User: The target is UPF0102 protein DBX44_08940.

Target sequence: MNERGRQGEDCAARFLERKGYRILARNYRTRFGEIDLIAQQGEFLAFVEVKTRTENGWGRPAEAVSAAKQRRILLAAQEYLQLVACEWQPRFDVVEIITARGVPFLPRQIHHLEDAFCLPQGW

Starting nanobody: EVQLLESGGGLVQPGGSLRLSCAASGFTFRKRMMSWVRQAPGKGPEWVSGIYPGSDDTYYADSVKGRFTISRDNSKNTLYLQMNSLRAEDTAVYYCAMMVPLMGNLLLLYRGQGTLVTVSS

Folding the sequences together gives this model.
């Protein structure tokens, strides 16, 4: 329960709502993985990873999602899709929040990377 | 609830043909990517073919290209697999599957009970 992490997720959720998304779930956890936000707009269902970093590189690293993290996200997403039985097209998004250094949580930039992955493997 | 019922399997000689069918219910079939997945005895599952909601948007594993044709009839909620020039290595249980692409992977949401195809002299 990290205060910065909670603030980042709140910020991301509000940002997505202002873009017209409906937030369906926050901190969706399974035995094998976790998804920060699940949001829906139009025909898409976005599984969202929220990343927060300080503009001078402080805070969480702005690194690619590791293979282990990807598998955990996939397992959690699969469970959600099996339970909810929705018809929306799943998509993986990243919301990156860049905050000012040395002050309480103050977002400077928010980047929304839609569809952070491409075609299915094994074609 | 989601139901997928495969049929059309059986025993066939090498070089022969079979047509598999899958009756689907419990979801909006025309909006779903559908796939065939097979599992040979003692082996892991292998994706065979997929078809997106549009009837012309089809994909095949290299091992079956040119021999198998996936199709769908959205008015009958039915998925098909036409298998020609069958080989012994095509022997497997074939499953109709609802799959969805995510993060460069295909996620299996549902599958049927399967239908056995045996290719043997």

Expert: Every structure and binding effect described here is computed rather than measured.

User: Numbering each chain sequentially, what does P101K in the nanobody's CDR3 do?

Expert: It gives a better predicted binder, which becomes the template for further mutations. Like proline, lysine only grazes target Q89 and P90, so its own contacts don't explain the gain. Elsewhere, binder T28 and L108 add backbone hydrogen bonds to target E87 and Q82 respectively, while binder K31 loses its salt bridge to E87.

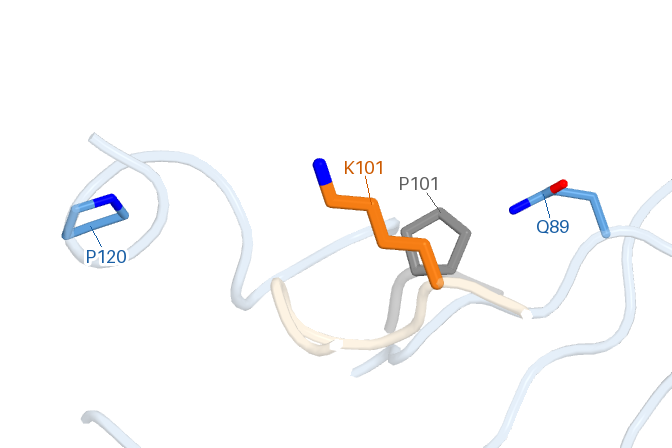
P101K, with the old side chain gray, the new one orange, and target Q89 and P120 blue. Throughout, dashed lines are the polar contacts of just the one model drawn; the text goes by what most predictions agree on, which may be fewer bonds.

User: What about F27R in CDR1?

Expert: This design is a far better predicted binder and takes over as the template. Phenylalanine has no stable contact, whereas arginine brushes target E87, so charge attraction may contribute. Binder T28 trades its hydrogen bonds to E87 for packing against target A85 and C86, and binder K31 settles against E87.

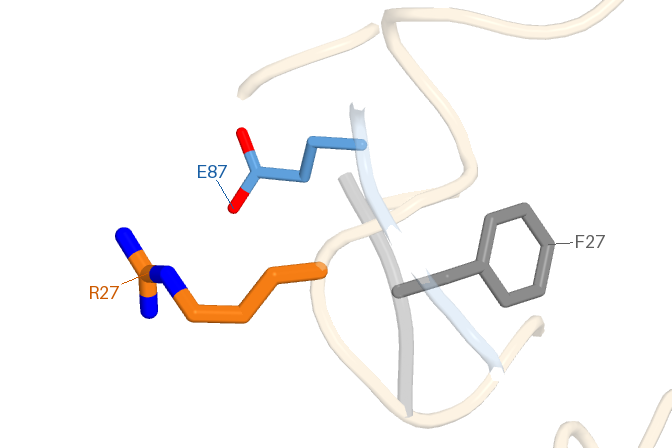
F27R beside target E87.

User: And L102E in CDR3?

Expert: It is a far poorer predicted binder, so the template keeps leucine. That side chain nestles among target F47, L74, P90, R91 and F92, while the glutamate design cannot be placed reliably. Burying a charge in this largely hydrophobic pocket is probably costly.

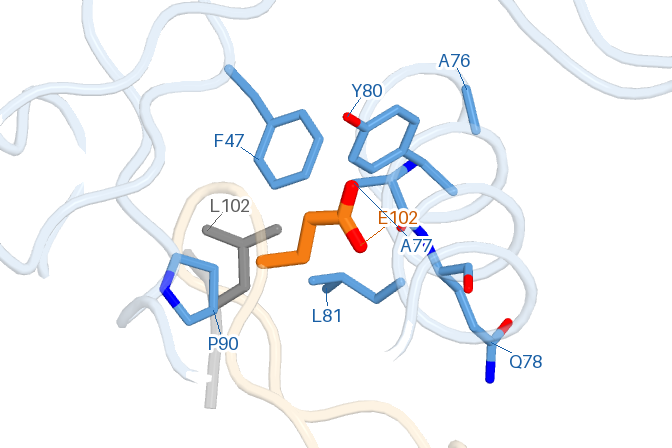
L102E overlaid on the template's pose, with target F47, A77, L81 and P90.

User: How does V100L/Y110H, both in CDR3, fare?

Expert: The pair makes a much poorer predicted binder and is dropped. In the template, V100 rests on target P90, and binder Y110 lies against target Q82 and hydrogen-bonds to its backbone. No dependable pose emerges for the new design, and either mutation could be responsible.

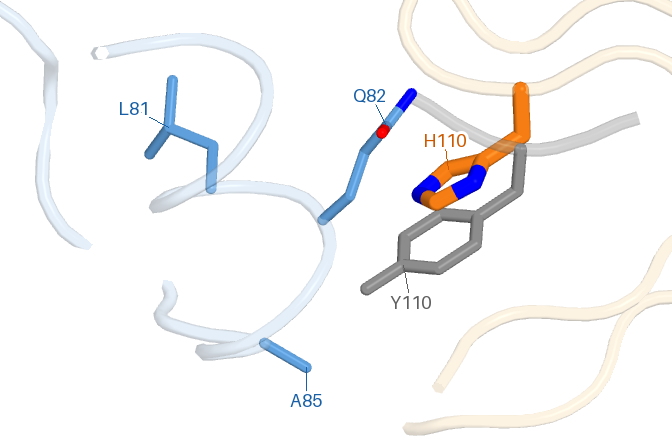
Y110H with target L81, Q82 and A85.

User: What happens with M33L/Y52K, in CDR1 and CDR2?

Expert: It is about as good a predicted binder as the template, which stays unchanged. Leucine preserves methionine's packing against target W123, and lysine also reaches W123, where tyrosine has no lasting contact. Binder R27 now leans on target E87, but the added contacts bring no clear benefit.

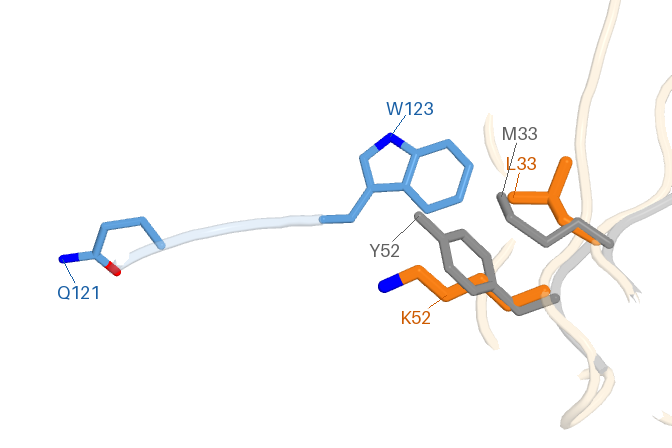
M33L/Y52K with target Q121 and W123.

User: What does L107N do in CDR3?

Expert: The result is a far poorer predicted binder, so leucine stays. It lies against target L74 and Q78, whereas asparagine only skims L74. Binder L102 also loses target F47 and R91, and binder N105 loses L74, although binder M103 gains a backbone hydrogen bond with target L119. The polar replacement seems to loosen the loop's hydrophobic packing.

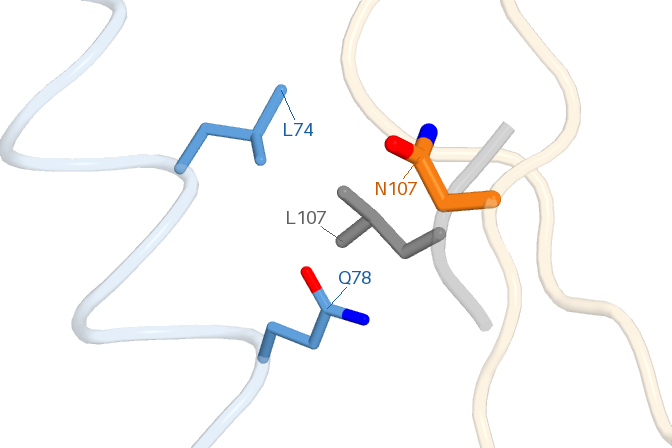
L107N with target L74 and Q78.

User: And R32L/M33L in CDR1?

Expert: This is a much poorer predicted binder and is set aside. The template's R32 hydrogen-bonds to the backbone of target C86 and W88, and its M33 touches target W123, but the new design has no trustworthy pose. Since M33L is tolerated alongside Y52K, suspicion falls on R32L, whose side chain cannot donate hydrogen bonds.

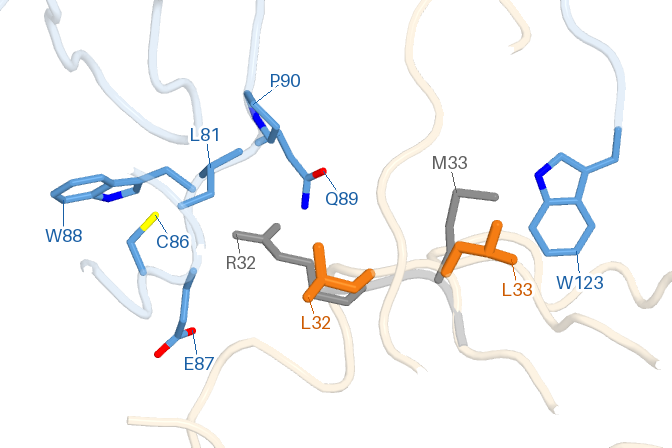
R32L/M33L overlaid on the template's pose, with target C86, E87, W88 and W123.

User: How about I51F in CDR2?

Expert: It yields a poorer predicted binder, and isoleucine is retained. Neither side chain makes sustained contact with the target. Binder T28 exchanges packing on target A85 for E87, but the contacts don't clearly explain the decline.

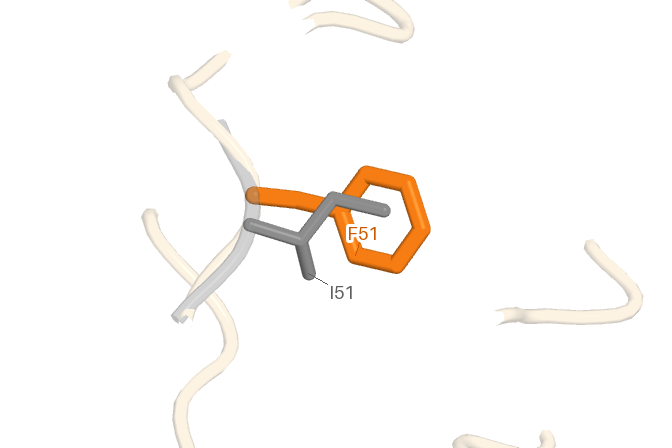
I51F, with no target residue near enough to draw.

User: What comes of Y110D in CDR3?

Expert: A far poorer predicted binder results, so the template stands. Aspartate loses tyrosine's packing and hydrogen bond at target Q82 and finds no other steady partner. Binder L109 loses its backbone hydrogen bond to Q82 too, suggesting that tyrosine helps hold this stretch against the target helix.

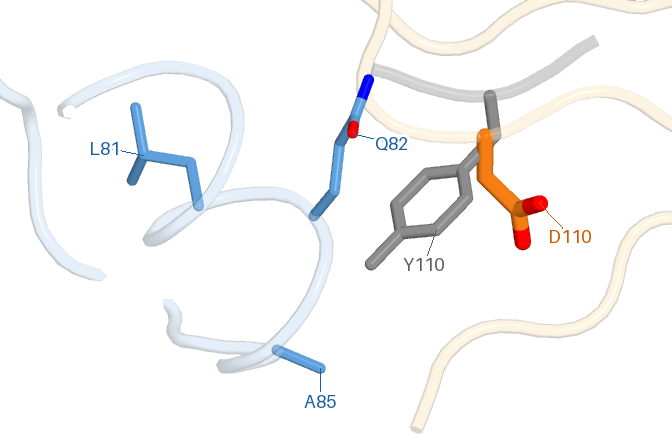
Y110D with target L81, Q82 and A85.

User: What about L102H?

Expert: Histidine makes a much poorer predicted binder and is not kept. Leucine fills the pocket around target F47 and F92, while this design has no reliable placement. Together with glutamate, that suggests the pocket disfavors polar side chains, though the ring's shape may matter too.

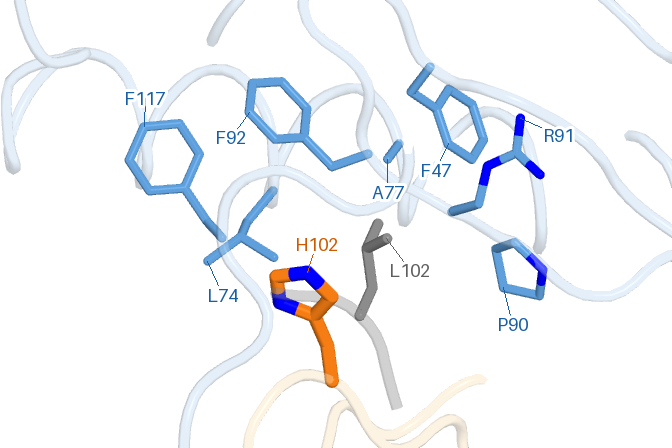
L102H overlaid on the template's pose, with target F47, L74, P90 and F92.

User: And V100W?

Expert: It is a far poorer predicted binder, so valine remains. Valine sits against target P90, but with tryptophan the pose is uncertain. Space may be tight here, which would also fit the result for V100L/Y110H.

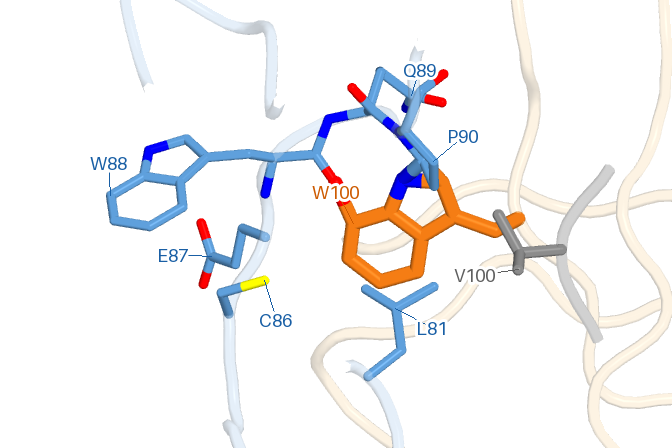
V100W with target L81, W88 and P90.

User: How does M103Y in CDR3 compare?

Expert: The design is a much poorer predicted binder and is dropped. Methionine contacts target Q70, I73, L74 and F92, while tyrosine meets target D115 and F117 instead. Binder L102 and N105 lose target F47 and L74 respectively, though binder K101 gains a backbone hydrogen bond to target Q89. The rigid ring probably cannot follow the helix surface as flexible methionine does.

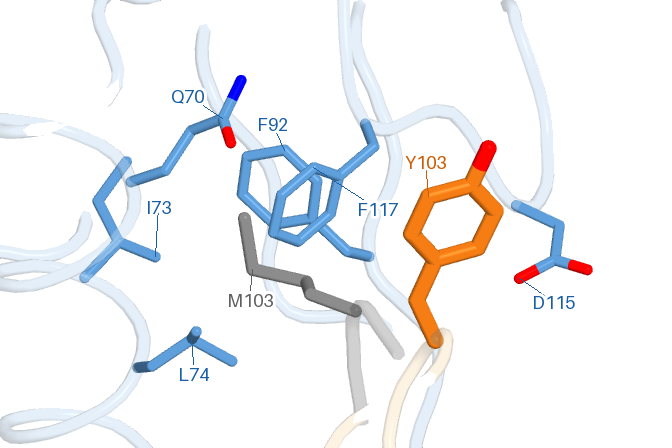
M103Y with target Q70, I73, L74, F92, D115 and F117.

User: What does R27H/L102I do?

Expert: It produces a far poorer predicted binder, leaving the template as it is. Histidine grazes target E87 as arginine does, and isoleucine keeps target F47, P90 and F92 but loses L74 and R91. Binder K101 and M103 gain backbone hydrogen bonds to target Q89 and L119. Reduced positive charge, altered branching in the pocket, or both may outweigh those gains.

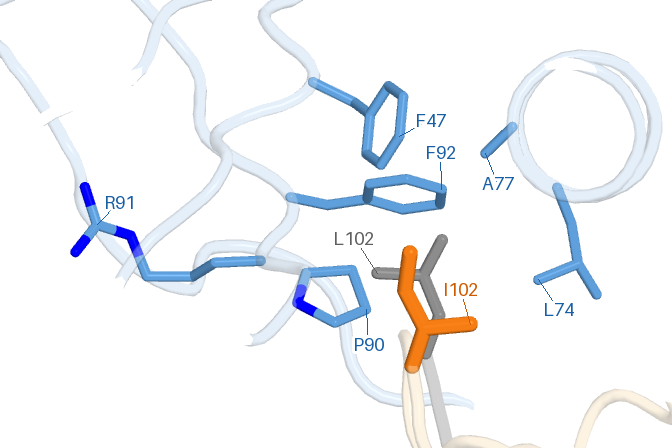
L102I with target F47, L74, P90, R91 and F92.

User: And K31L/R32H in CDR1?

Expert: This pair is a much poorer predicted binder and is not adopted. Leucine retains lysine's packing against target E87, but histidine only brushes target C86, losing arginine's hydrogen bonds to the C86 and W88 backbone. Histidine may be too short, although removing lysine's charge near E87 could also hurt.

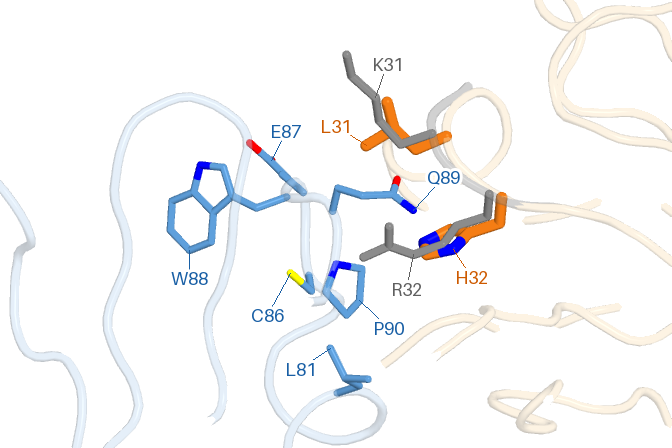
K31L/R32H with target C86, E87 and W88.

User: How about M33I/N105V, in CDR1 and CDR3?

Expert: It is a better predicted binder and becomes the template. Isoleucine gives up methionine's contact with target W123, valine touches target L74 as asparagine does, and binder K101 gains a backbone hydrogen bond to target Q89. Nonpolar valine may suit L74 better, but neither mutation can be credited alone.

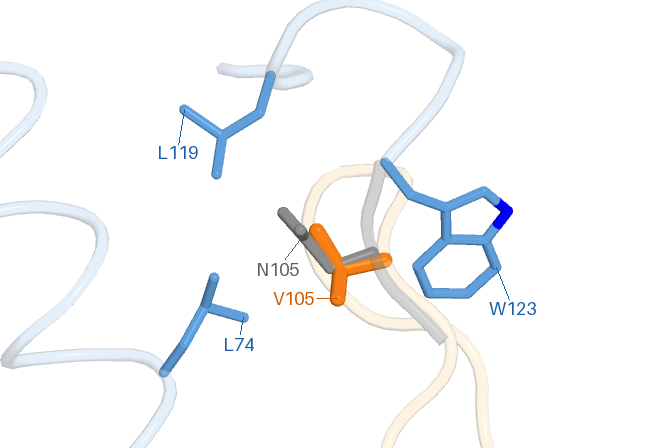
N105V with target L74, L119 and W123.

User: What does R32L do by itself?

Expert: It makes a far poorer predicted binder, so arginine stays. The hydrogen bonds to the backbone of target C86 and W88 vanish, and leucine finds no stable contact. The nanobody shifts, with its T28 leaving target A85 and its K101 losing the bond to target Q89. This suggests that arginine anchors the pose, and its loss could account for R32L/M33L.

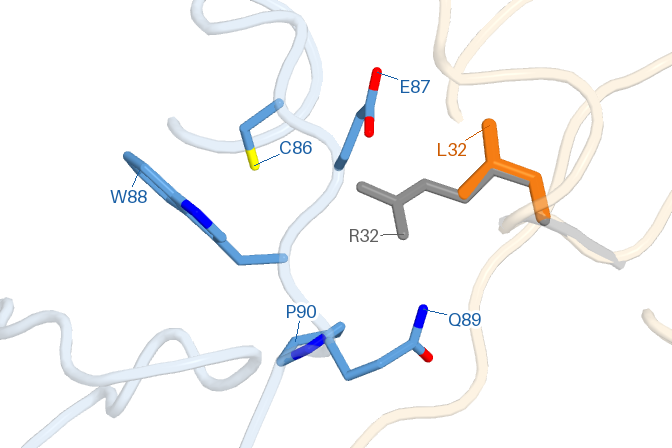
R32L with target C86, E87, W88, Q89 and P90.

User: Which design ranks highest overall?

Expert: F27R/M33I/P101K/N105V does, and it is a far better predicted binder than the starting nanobody.

Its sequence: EVQLLESGGGLVQPGGSLRLSCAASGRTFRKRIMSWVRQAPGKGPEWVSGIYPGSDDTYYADSVKGRFTISRDNSKNTLYLQMNSLRAEDTAVYYCAMMVKLMGVLLLLYRGQGTLVTVSS

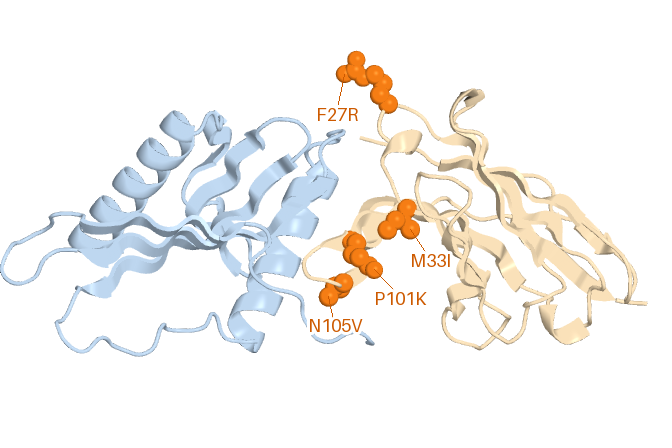
The final complex, with the target pale blue, the binder pale orange and the mutated side chains as orange spheres.

User: What does this target want from a binder?

Expert: The predictions favor a hydrophobic CDR3 spanning the target's L74 helix and P90 to F92 strand. Binder L102 fills the pocket, compact V100 meets target P90, and flexible M103 joins L107 around target L74. Valine at binder 105 fits there too, though its evidence is shared with M33I. Further along, the backbone of binder L108 and L109 and the side chain of Y110 hydrogen-bond to target Q82.

In CDR1, they favor a long hydrogen-bond donor, R32, reaching the backbone of target C86 and W88, and a positive R27, which forms a salt bridge with target E87 in the final model. Lysine is preferred to proline at binder 101.

They disfavor polar replacements at binder 102 and 107, bulky aromatics at 100 and 103, phenylalanine at 51, aspartate at 110, and giving up arginine at 32.